The target is an IgGFc-binding protein N-terminal domain-containing protein from Chryseobacterium, possibly just one domain of it: MKKKCFTVAVAIASVMINAQTGLVGVNTSTPTNTLDVNGTARVRNLLPNTFNSSVDKVVVADADGVLKSVPANAISSSSYEVLFDLTPIIDVGISDSNPNGDDARTPVTIQNQTITLTKDALVQINFAVPIWDVFKYGTSAAPTDGGSKMLRTHLVVDNAIVVKSTNTYTNTSVGTGTGTSVEALKGVFFNTGSAFVKLTAGTHTIRLEGTCNPYITCRQGGGGQGTKFQAVALY

The starting binder is a 116-residue nanobody: EVQLVESGGGLVQPGRSLTLSCAASGFTVSDYYMGWYRQAPGKQRELVAAIYDDQTAMADSVKGRFTISRDNAKNSIYLQMNSLRPEDTALYYCAALDSDEFSWYWGQGTQVTVSS

Computed backbone of the complex, before any changes:
């Protein structure tokens, strides 16, 4: 009598799987893809893998939620390429024998770089150029004439000036007013600058050029730490 | 005290070779911008060669003939001068840039005379 009471009601968890058309619907009776999940999916215990960008694929979802694979190397990422990163080790002497203003001076090339781009890029160019040995023309002494001296460094890309960097040096008496010591302004001056330039695929030139005037000589370039001439392509 | 002492200059015939040495004291040569400069009578001082870190530069007039090198164990730099020409006749200076003070140190120079 009591042994007939073991009727077990089986509660079937309702997972709607439709396989009649070779399609599987989870929580849909009208699947439109081989596996159509109207909801979320979890995959537990994925095996660890060493990523290999030449053979592995990235799974993406399209606008309809359909999963598709793309090559791992087709995913666009921000990247950069160092075109050059130089300390301007070469320094050049620059002379101006004209005691007048400088509006017609021909710049002297300091450093010239030729680059080749395989695709269009935004190129960031940076420089920090030391200027030193600012002397009165024909001497090894600092100017003492009280006139302003113009120390210019230009960044030139494909023969067009893209940055003008200027330091103005004035060597007036800066003594105590009662002292006989006239301190010439000595040391190393730095002209710095940067530019972002859109450049097409192909060959380009990037150079530094400079002037030092009027009636002075100087040197531009050289130096180690703190000296910079670099270009980076941004894609 | 920073000191730079050049040696190895002299009188040589055209087409011969010389090696200049610069022994440094008071600093480590591998940490500094180091260069060889030359000055001929009546001319401005010019860069011959420079070395910083693993980069070197050579003036166009000496490319393919001169080589700069550094020996960190001897705290020295060298200028190998091959195929010497009369126009290489000059007083050759060793120079170092103290980047912390932005100041230049100069040796006394060593004379190189190239004549037959």
């Amino acid at each position: 009598m009591k042994k007939k009471c073991f009727t077990v009601a089986v509660a079937i968890a309702s997972v709607m799987i439709n396989a009649q058309t070779g399609l599987v619907g989870v929580n849909t009776s009208t699947p439109t893809n081989t596996l159509d999940v109207n909801g979320t999916a979890r995959v537990r215990n994925l095996l660890p893998n060493t990523f290999n960008s030449s053979v592995d694929k990235v799974v993406v979802a399209d606008a309809d939620g359909v999963l598709k694979s793309v090559p791992a190397n087709a995913i666009s990422s921000s990247s950069y390429e160092v075109l050059f990163d130089l300390t301007p080790i070469i320094d050049v002497g620059i002379s101006d024998s004209n005691p007048n203003g400088d509006d017609a001076r021909t710049p002297v090339t300091i450093q010239n770089q030729t680059i080749t781009l395989t695709k269009d890029a935004l190129v960031q160019i940076n420089f920090a150029v030391p200027i030193w040995d600012v002397f009165k023309y024909g001497t090894s002494a600092a100017p003492t004439d009280g006139g302003s001296k113009m120390l210019r460094t230009h960044l030139v890309v494909d023969n067009a000036i893209v940055v003008k960097s200027t330091n103005t040096y004035t060597n007036t008496s800066v003594g105590t007013g009662t002292g006989t010591s006239v301190e010439a302004l000595k040391g190393v001056f730095f002209n710095t600058g940067s530019a972002f330039v859109k450049l097409t695929a192909g060959t380009h030139t990037i150079r530094l050029e400079g002037t030092c005037n009027p009636y002075i000589t100087c040197r531009q370039g050289g130096g180690g730490q703190g000296t910079k001439f670099q270009a980076v392509a941004l894609y | 005290e920073v000191q730079l002492v050049e040696s190895g200059g002299g009188l040589v015939q055209p087409g011969r070779s010389l090696t200049l040495s610069c022994a440094a004291s008071g600093f480590t040569v591998s940490d500094y911008y180091m260069g060889w400069y030359r000055q001929a009578p009546g001319k401005q001082r010019e860069l011959v060669a420079a070395i910083y870190d693993d980069q070197t530069a050579m003036a166009d007039s000496v490319k393919g003939r001169f080589t700069i090198s550094r020996d960190n164990a001897k705290n020295s730099i060298y200028l190998q001068m091959n195929s010497l020409r009369p126009e290489d006749t000059a007083l050759y200076y060793c120079a170092a840039l103290d980047s912390d003070e932005f100041s230049w140190y100069w040796g006394q120079g060593t004379q190189v005379t190239v004549s037959s």

The site combines strands with loops. The binder's Y33 and Y52 lie against a glycine-rich target loop, G222 to Q225, while its CDR3 puts F102 against the target's V188 and F190, and W104 against the target's W132. Framework residues join in, including Y37, which hydrogen-bonds to target D91. Numbering runs sequentially along each chain, with no antibody scheme.

In this ranked series of variants, each step applies script-chosen swaps to the current lead, the best design so far. Every structure and verdict is a computer prediction, not a lab measurement.

## Step 1: Y52R and W104Y

Is Y52R with W104Y bad news for binding? Yes, predicted binding suffers. In the starting design, Y52 rests on target T87 and G224 and hydrogen-bonds to the Q225 backbone, while W104 meets target W132. The variant cannot be placed reliably, so its contacts cannot tell us which swap hurts. The start remains the current lead.

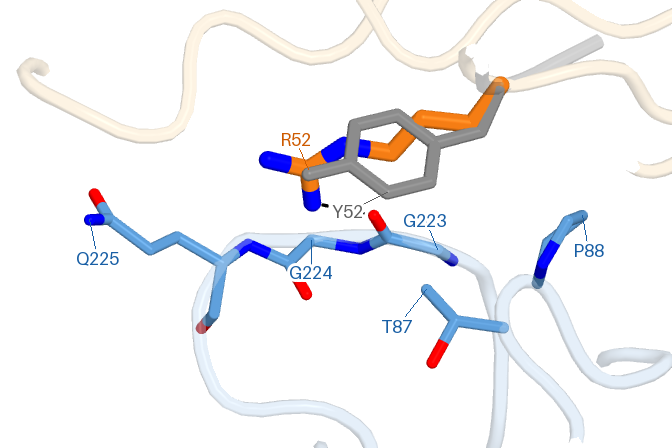
Y52R beside target T87, P88 and G223 to Q225, with the old side chain gray, the new one orange and target residues blue. Only one of the repeated predictions is pictured each time, with dashes for its possible hydrogen bonds; some don't hold up in repeat predictions, and the text doesn't count them.

## Step 2: Y33L, A50M and Y52L

Might Y33L, A50M and Y52L spell trouble together? Yes, serious trouble for predicted binding. Both tyrosines lie along the target's glycine loop, whereas A50 has no steady partner. Glycines leave backbone exposed, which may suit flat rings better than branched leucines. With no dependable pose for the variant, that is only an inference. All three swaps are dropped.

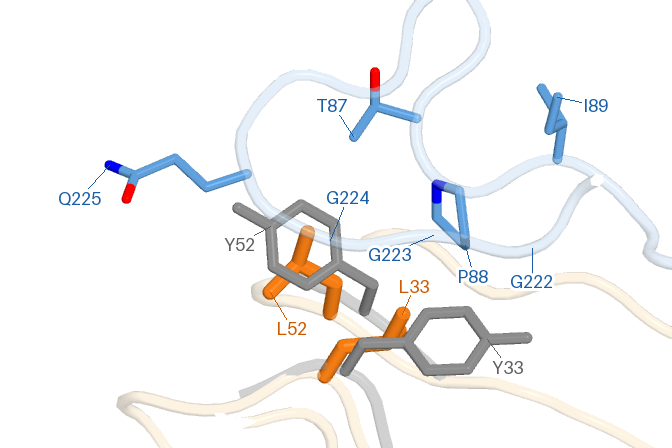
Y33L and Y52L with target T87 to I89 and G222 to Q225.

## Step 3: Y33L and Y52A

Do Y33L and Y52A weaken the interaction? Yes, the modelled interaction is far weaker, and the current lead stands. Again the rings facing the target's glycine loop are gone, and again the binder's placement is uncertain. Because A50 is untouched this time, replacing the two tyrosines is enough to do the damage, though their shares remain unknown.

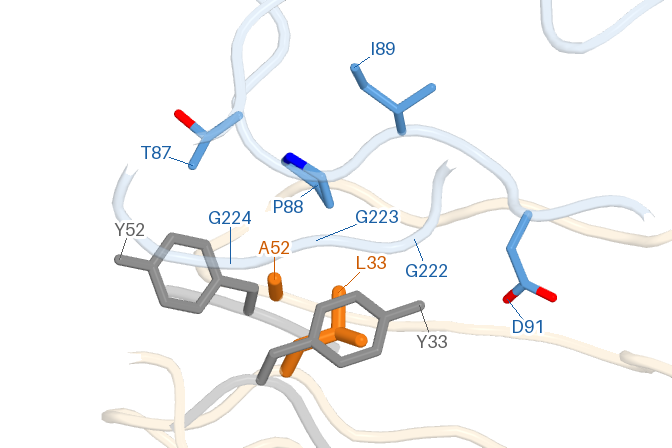
Y33L and Y52A near target T87, D91 and G222 to G224.

## Step 4: Q55P, A59K and S99G

Up, down or flat: where do Q55P, A59K and S99G send binding? Far down, in the prediction. Beforehand, Q55 grazes target D85 to T87, A59 has no consistent contact, and S99 hydrogen-bonds to target Q225. Proline could distort CDR2 and glycine removes the serine hydroxyl, but no trustworthy pose emerges to separate these possibilities. None is kept.

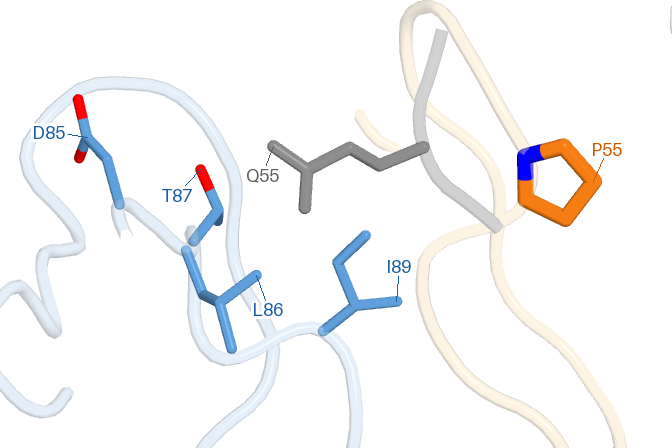
Q55P, overlaid on the earlier design's pose, beside target D85, L86, T87 and I89.

## Step 5: W104Y

What verdict does W104Y get alone? Favourable: predicted binding goes up, and this becomes the current lead. Tryptophan leans on target W132; tyrosine keeps that contact and adds the target's D133, K186 and G187. The slimmer ring may fit this partly polar spot better. Binder Y33 also gains a hydrogen bond to target D91, although binder R45 loses its salt bridge to target D133. In hindsight, Y52R is the likely problem in step 1.

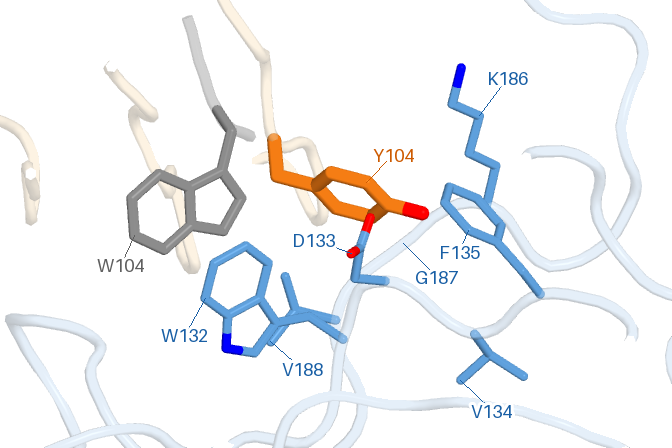
W104Y among target W132 to F135 and K186 to V188.

## Step 6: Q55S and D100G

Tighter, looser or the same with Q55S and D100G? Tighter, as computed, and both carry forward. Where glutamine simply rests against target T87, the shorter serine hydrogen-bonds to its backbone. Binder position 100 only brushes target Q225 before and after, and Y52 gives up its bond to that residue's backbone. The new serine bond could help, as could a more flexible, less acidic CDR3; this step cannot distinguish them.

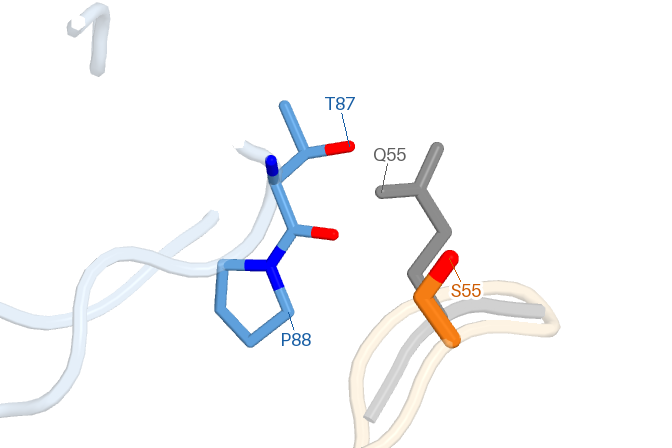
Q55S next to target T87 and P88.

## Step 7: D54G, M58Y and F102Y

Are D54G, M58Y and F102Y bad news? No, good news: predicted binding rises, and all three join the current lead. Binder position 54 has no steady contact either way, and 58 loses a glancing touch with target I90. Y102 does what phenylalanine does, sitting against target V188 and F190 and pairing its backbone with that of V188. Elsewhere, Y33 gains a bond to the backbone of target D91, and L97 reaches target G222. No single swap can take the credit here.

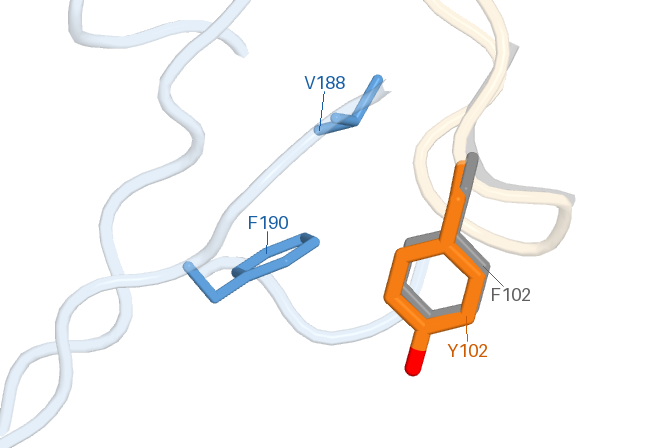
F102Y against target V188 and F190.

## Step 8: Y104K

Could Y104K be a problem for binding? Yes, a large one in the prediction, so tyrosine stays. Lysine still touches target W132 and D133 and even forms a salt bridge with D133. But it loses the tyrosine's contact with target G187 and its bond to the D133 backbone, while binder Y33 and Y52 shed contacts too. A charge pair apparently cannot replace a well-seated ring.

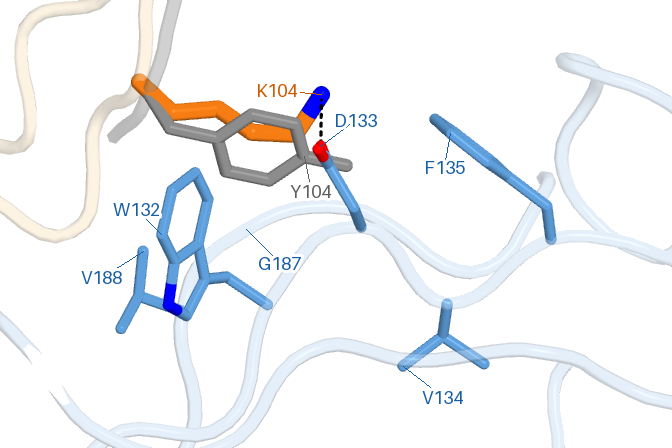
Y104K with target W132 to F135, G187 and V188.

## Step 9: S99Y and Y102A

Does pairing S99Y with Y102A weaken the interaction? Yes, it is predicted to weaken sharply, and neither is kept. Y99 spreads over target F190, G223 to Q225 and T227, trading serine's bond to the Q225 backbone for one to G223. A102 retains the backbone pairing with target V188 but no longer packs against V188 or F190. Uncovering that hydrophobic patch may be costly, or the bulk at 99 may be unwelcome despite its extra contacts.

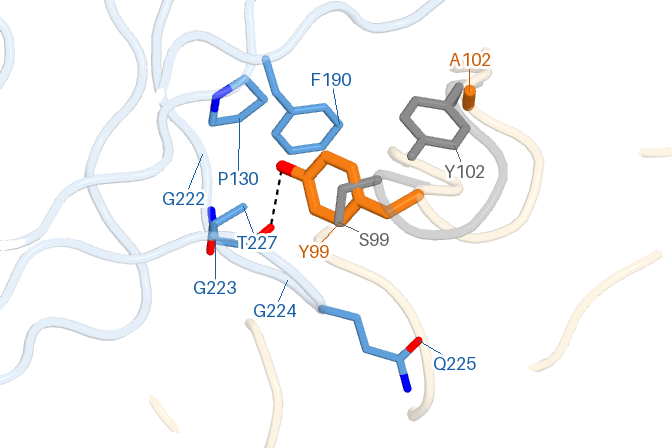
S99Y and Y102A near target P130, F190, G222 to Q225 and T227.

## Step 10: Y102F

Does Y102F move binding up, down or not at all? Down, by prediction, so Y102 stays. This reverses one swap from step 7 and shows that the tyrosine is preferred in the current lead. Both rings make the same contacts with target V188 and F190, so local contacts do not explain the hydroxyl's advantage. Farther off, binder L97 loses target G222 and binder L47 picks up target I90.

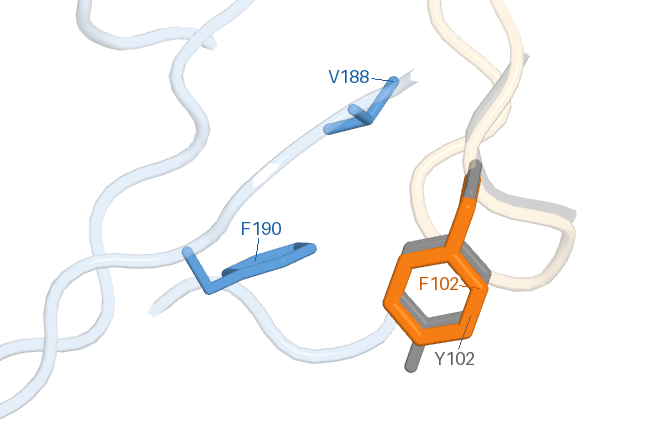
Y102F beside target V188 and F190.

## Step 11: S103G and Y104R

What is the verdict on S103G with Y104R? Strongly unfavourable: computed binding drops, and the current lead holds. G103 loses serine's faint touch on target V188. Arginine remains against target W132 but abandons D133 and G187, forming a salt bridge to target D91 close to the target's positively charged R219. The pose shifts, and binder Y33 loses some of its contact with D91. Charge repulsion and the missing ring are plausible causes, though the glycine may contribute.

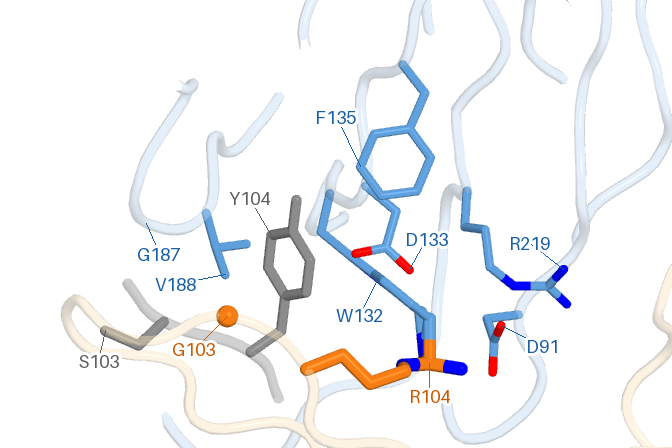
Y104R and S103G with target D91, W132, D133, V188 and R219.

## Step 12: G100D

Is binding tighter, looser or unchanged with G100D? Much looser in the model, so glycine stays. Restoring aspartate brings fuller contact with target Q225, and binder Y52 regains its bond there. However, Y33 loses its bond to the backbone of target D91, and L97 parts from target G222. Glycine may let CDR3 adopt a better shape, or avoid an awkward charge. Either would suggest that D100G contributes in step 6.

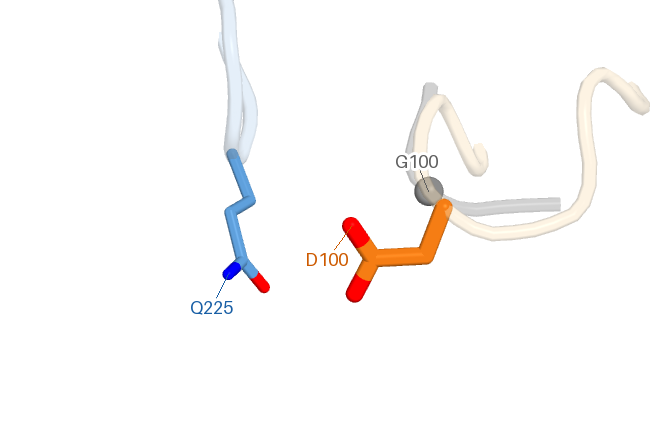
G100D next to target Q225.

## Step 13: Y104N

Is Y104N bad news for the binder? Yes, predicted binding falls, though less than with lysine, and the swap is dropped. Asparagine touches target W132 and hydrogen-bonds to D133, but lacks tyrosine's packing against target D133 and G187. Binder L97 and S99 also lose contact with target G222 and F190, respectively. A small polar group seems to do only part of the tyrosine's job.

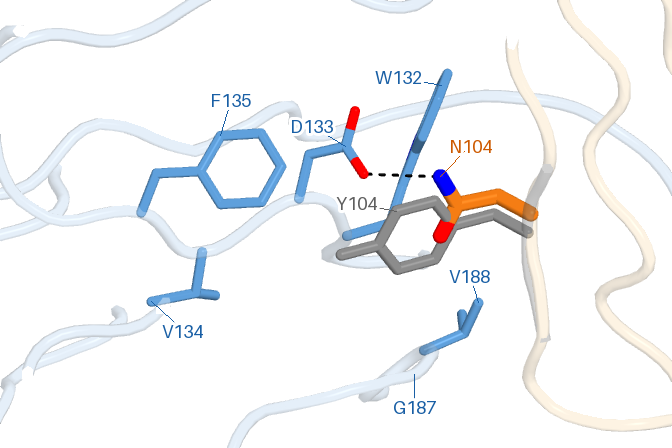
Y104N among target W132 to F135, G187 and V188.

## Step 14: Y33T, S99M and Y104V

Would Y33T, S99M and Y104V together hurt binding? Yes, badly, the prediction says, and none carries forward. T33 hydrogen-bonds to the backbone of target G223 and G224 but gives up the target's P88, D91 and G222. M99 exchanges target F190 and the Q225 bond for P130 and V188. V104 keeps only target W132. The shorter residues at 33 and 104 seem unable to span neighbouring loops, although no swap is isolated.

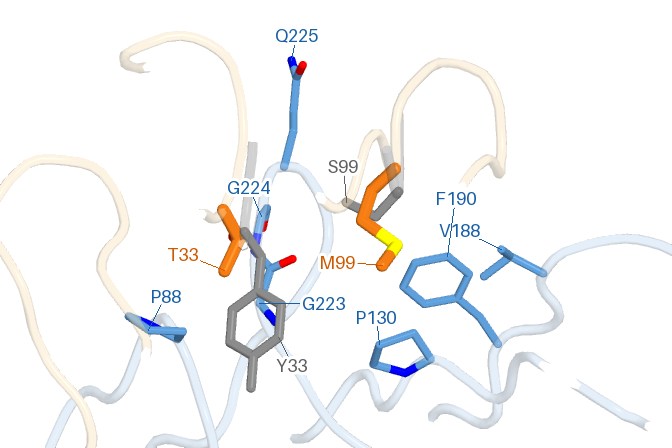
Y33T and S99M with target P88, P130, V188, F190 and G223 to Q225.

## Step 15: S55Q and S99Y

Do S55Q and S99Y loosen the binder's grip? Yes, the predicted grip is far weaker, so both serines stay. Each hydrogen-bonds to target backbone, S55 at T87 and S99 at Q225, and larger side chains may not fit so close in. The variant's pose is too uncertain to check. S99Y has now appeared in two poor variants, but with another swap each time.

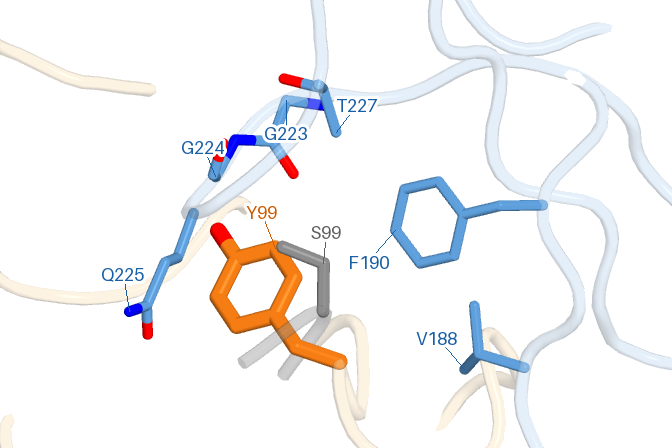
S99Y, overlaid on the earlier design's pose, near target V188, F190, G223 to Q225 and T227.

## Step 16: Y33E

Up, down or flat for Y33E? Predicted binding goes steeply down, and the current lead is unchanged. Y33 bridges target P88 and D91 on one side and G222 and G223 on the other, hydrogen-bonding to both the side chain and backbone of D91. Glutamate removes the ring and would put a negative charge near that aspartate. Both could hurt, but there is no reliable placement to confirm either.

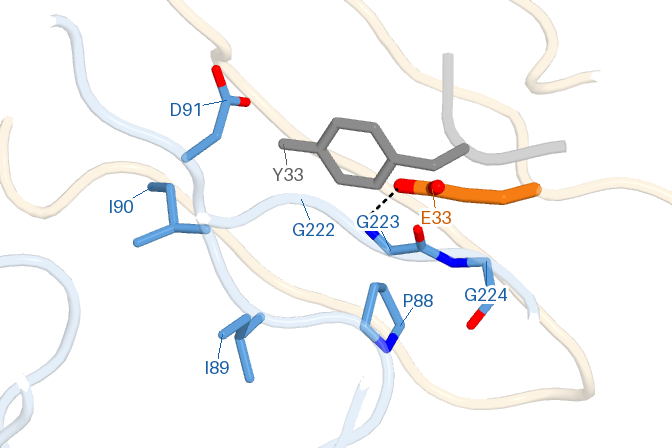
Y33E with target P88 to D91 and G222 to G224.

## Step 17: Y52H

How should we judge Y52H? Unfavourable: expected binding goes down, and tyrosine stays. Histidine keeps target T87, G223 and G224, trades P88 for I89, and adds a hydrogen bond to the G224 backbone. Binder S99 also gains a bond to the backbone of target G223. These contacts do not readily explain the decline; perhaps the larger ring covers this surface better.

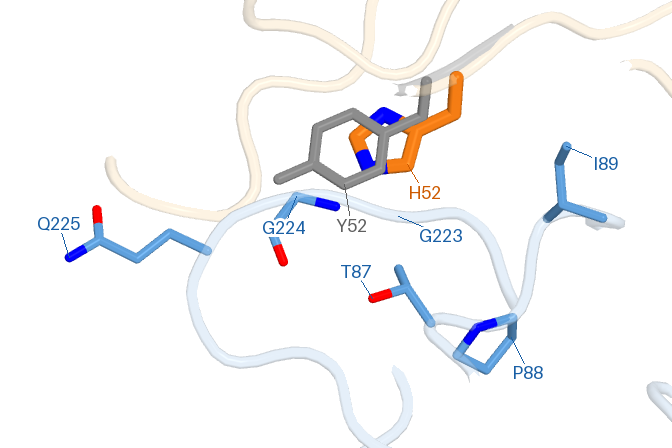
Y52H beside target T87 to I89 and G223 to Q225.

## What this target wants

The best design is the one from step 7, carrying D54G, Q55S, M58Y, D100G, F102Y and W104Y. It is predicted to bind far better than the start, with a confidently modelled interface.

Its sequence is: EVQLVESGGGLVQPGRSLTLSCAASGFTVSDYYMGWYRQAPGKQRELVAAIYDGSTAYADSVKGRFTISRDNAKNSIYLQMNSLRPEDTALYYCAALDSGEYSYYWGQGTQVTVSS

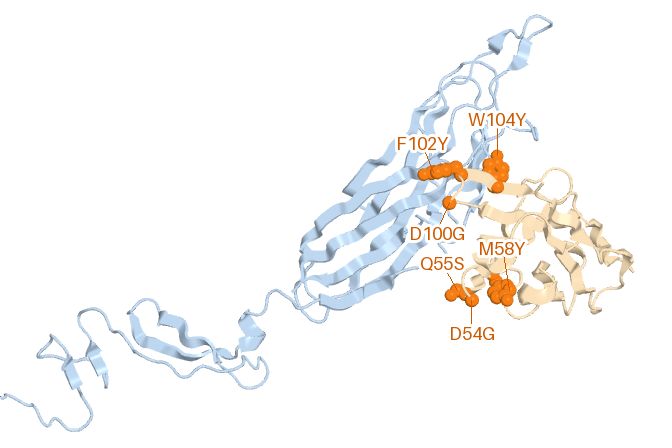
The whole final complex, with the target pale blue, the binder pale orange and side chains that differ from the start as orange spheres.

The predictions favor an interface carried by tyrosines. The binder's Y33 and Y52 lie between the target's glycine loop and its T87 to D91 stretch, Y102 covers target V188 and F190, and Y104 links target W132, D133 and G187. In single swaps, tyrosine beats glutamate at 33, histidine at 52, phenylalanine at 102, and tryptophan, lysine and asparagine at 104.

Around those rings, the favored residues are small: glycine at binder position 100 and, less certainly, serines at 55 and 99 that bond to target backbone. The binder's hydrophobic L97 and framework Y37, Q44, R45 and W106 also make contacts, but no step tests them.

The predictions argue against shrinking the rings or putting charge at 33, 100, 104 and probably 52. They also warn against judging a swap by one attractive contact, since variants here can gain a salt bridge or hydrogen bond and still rank lower.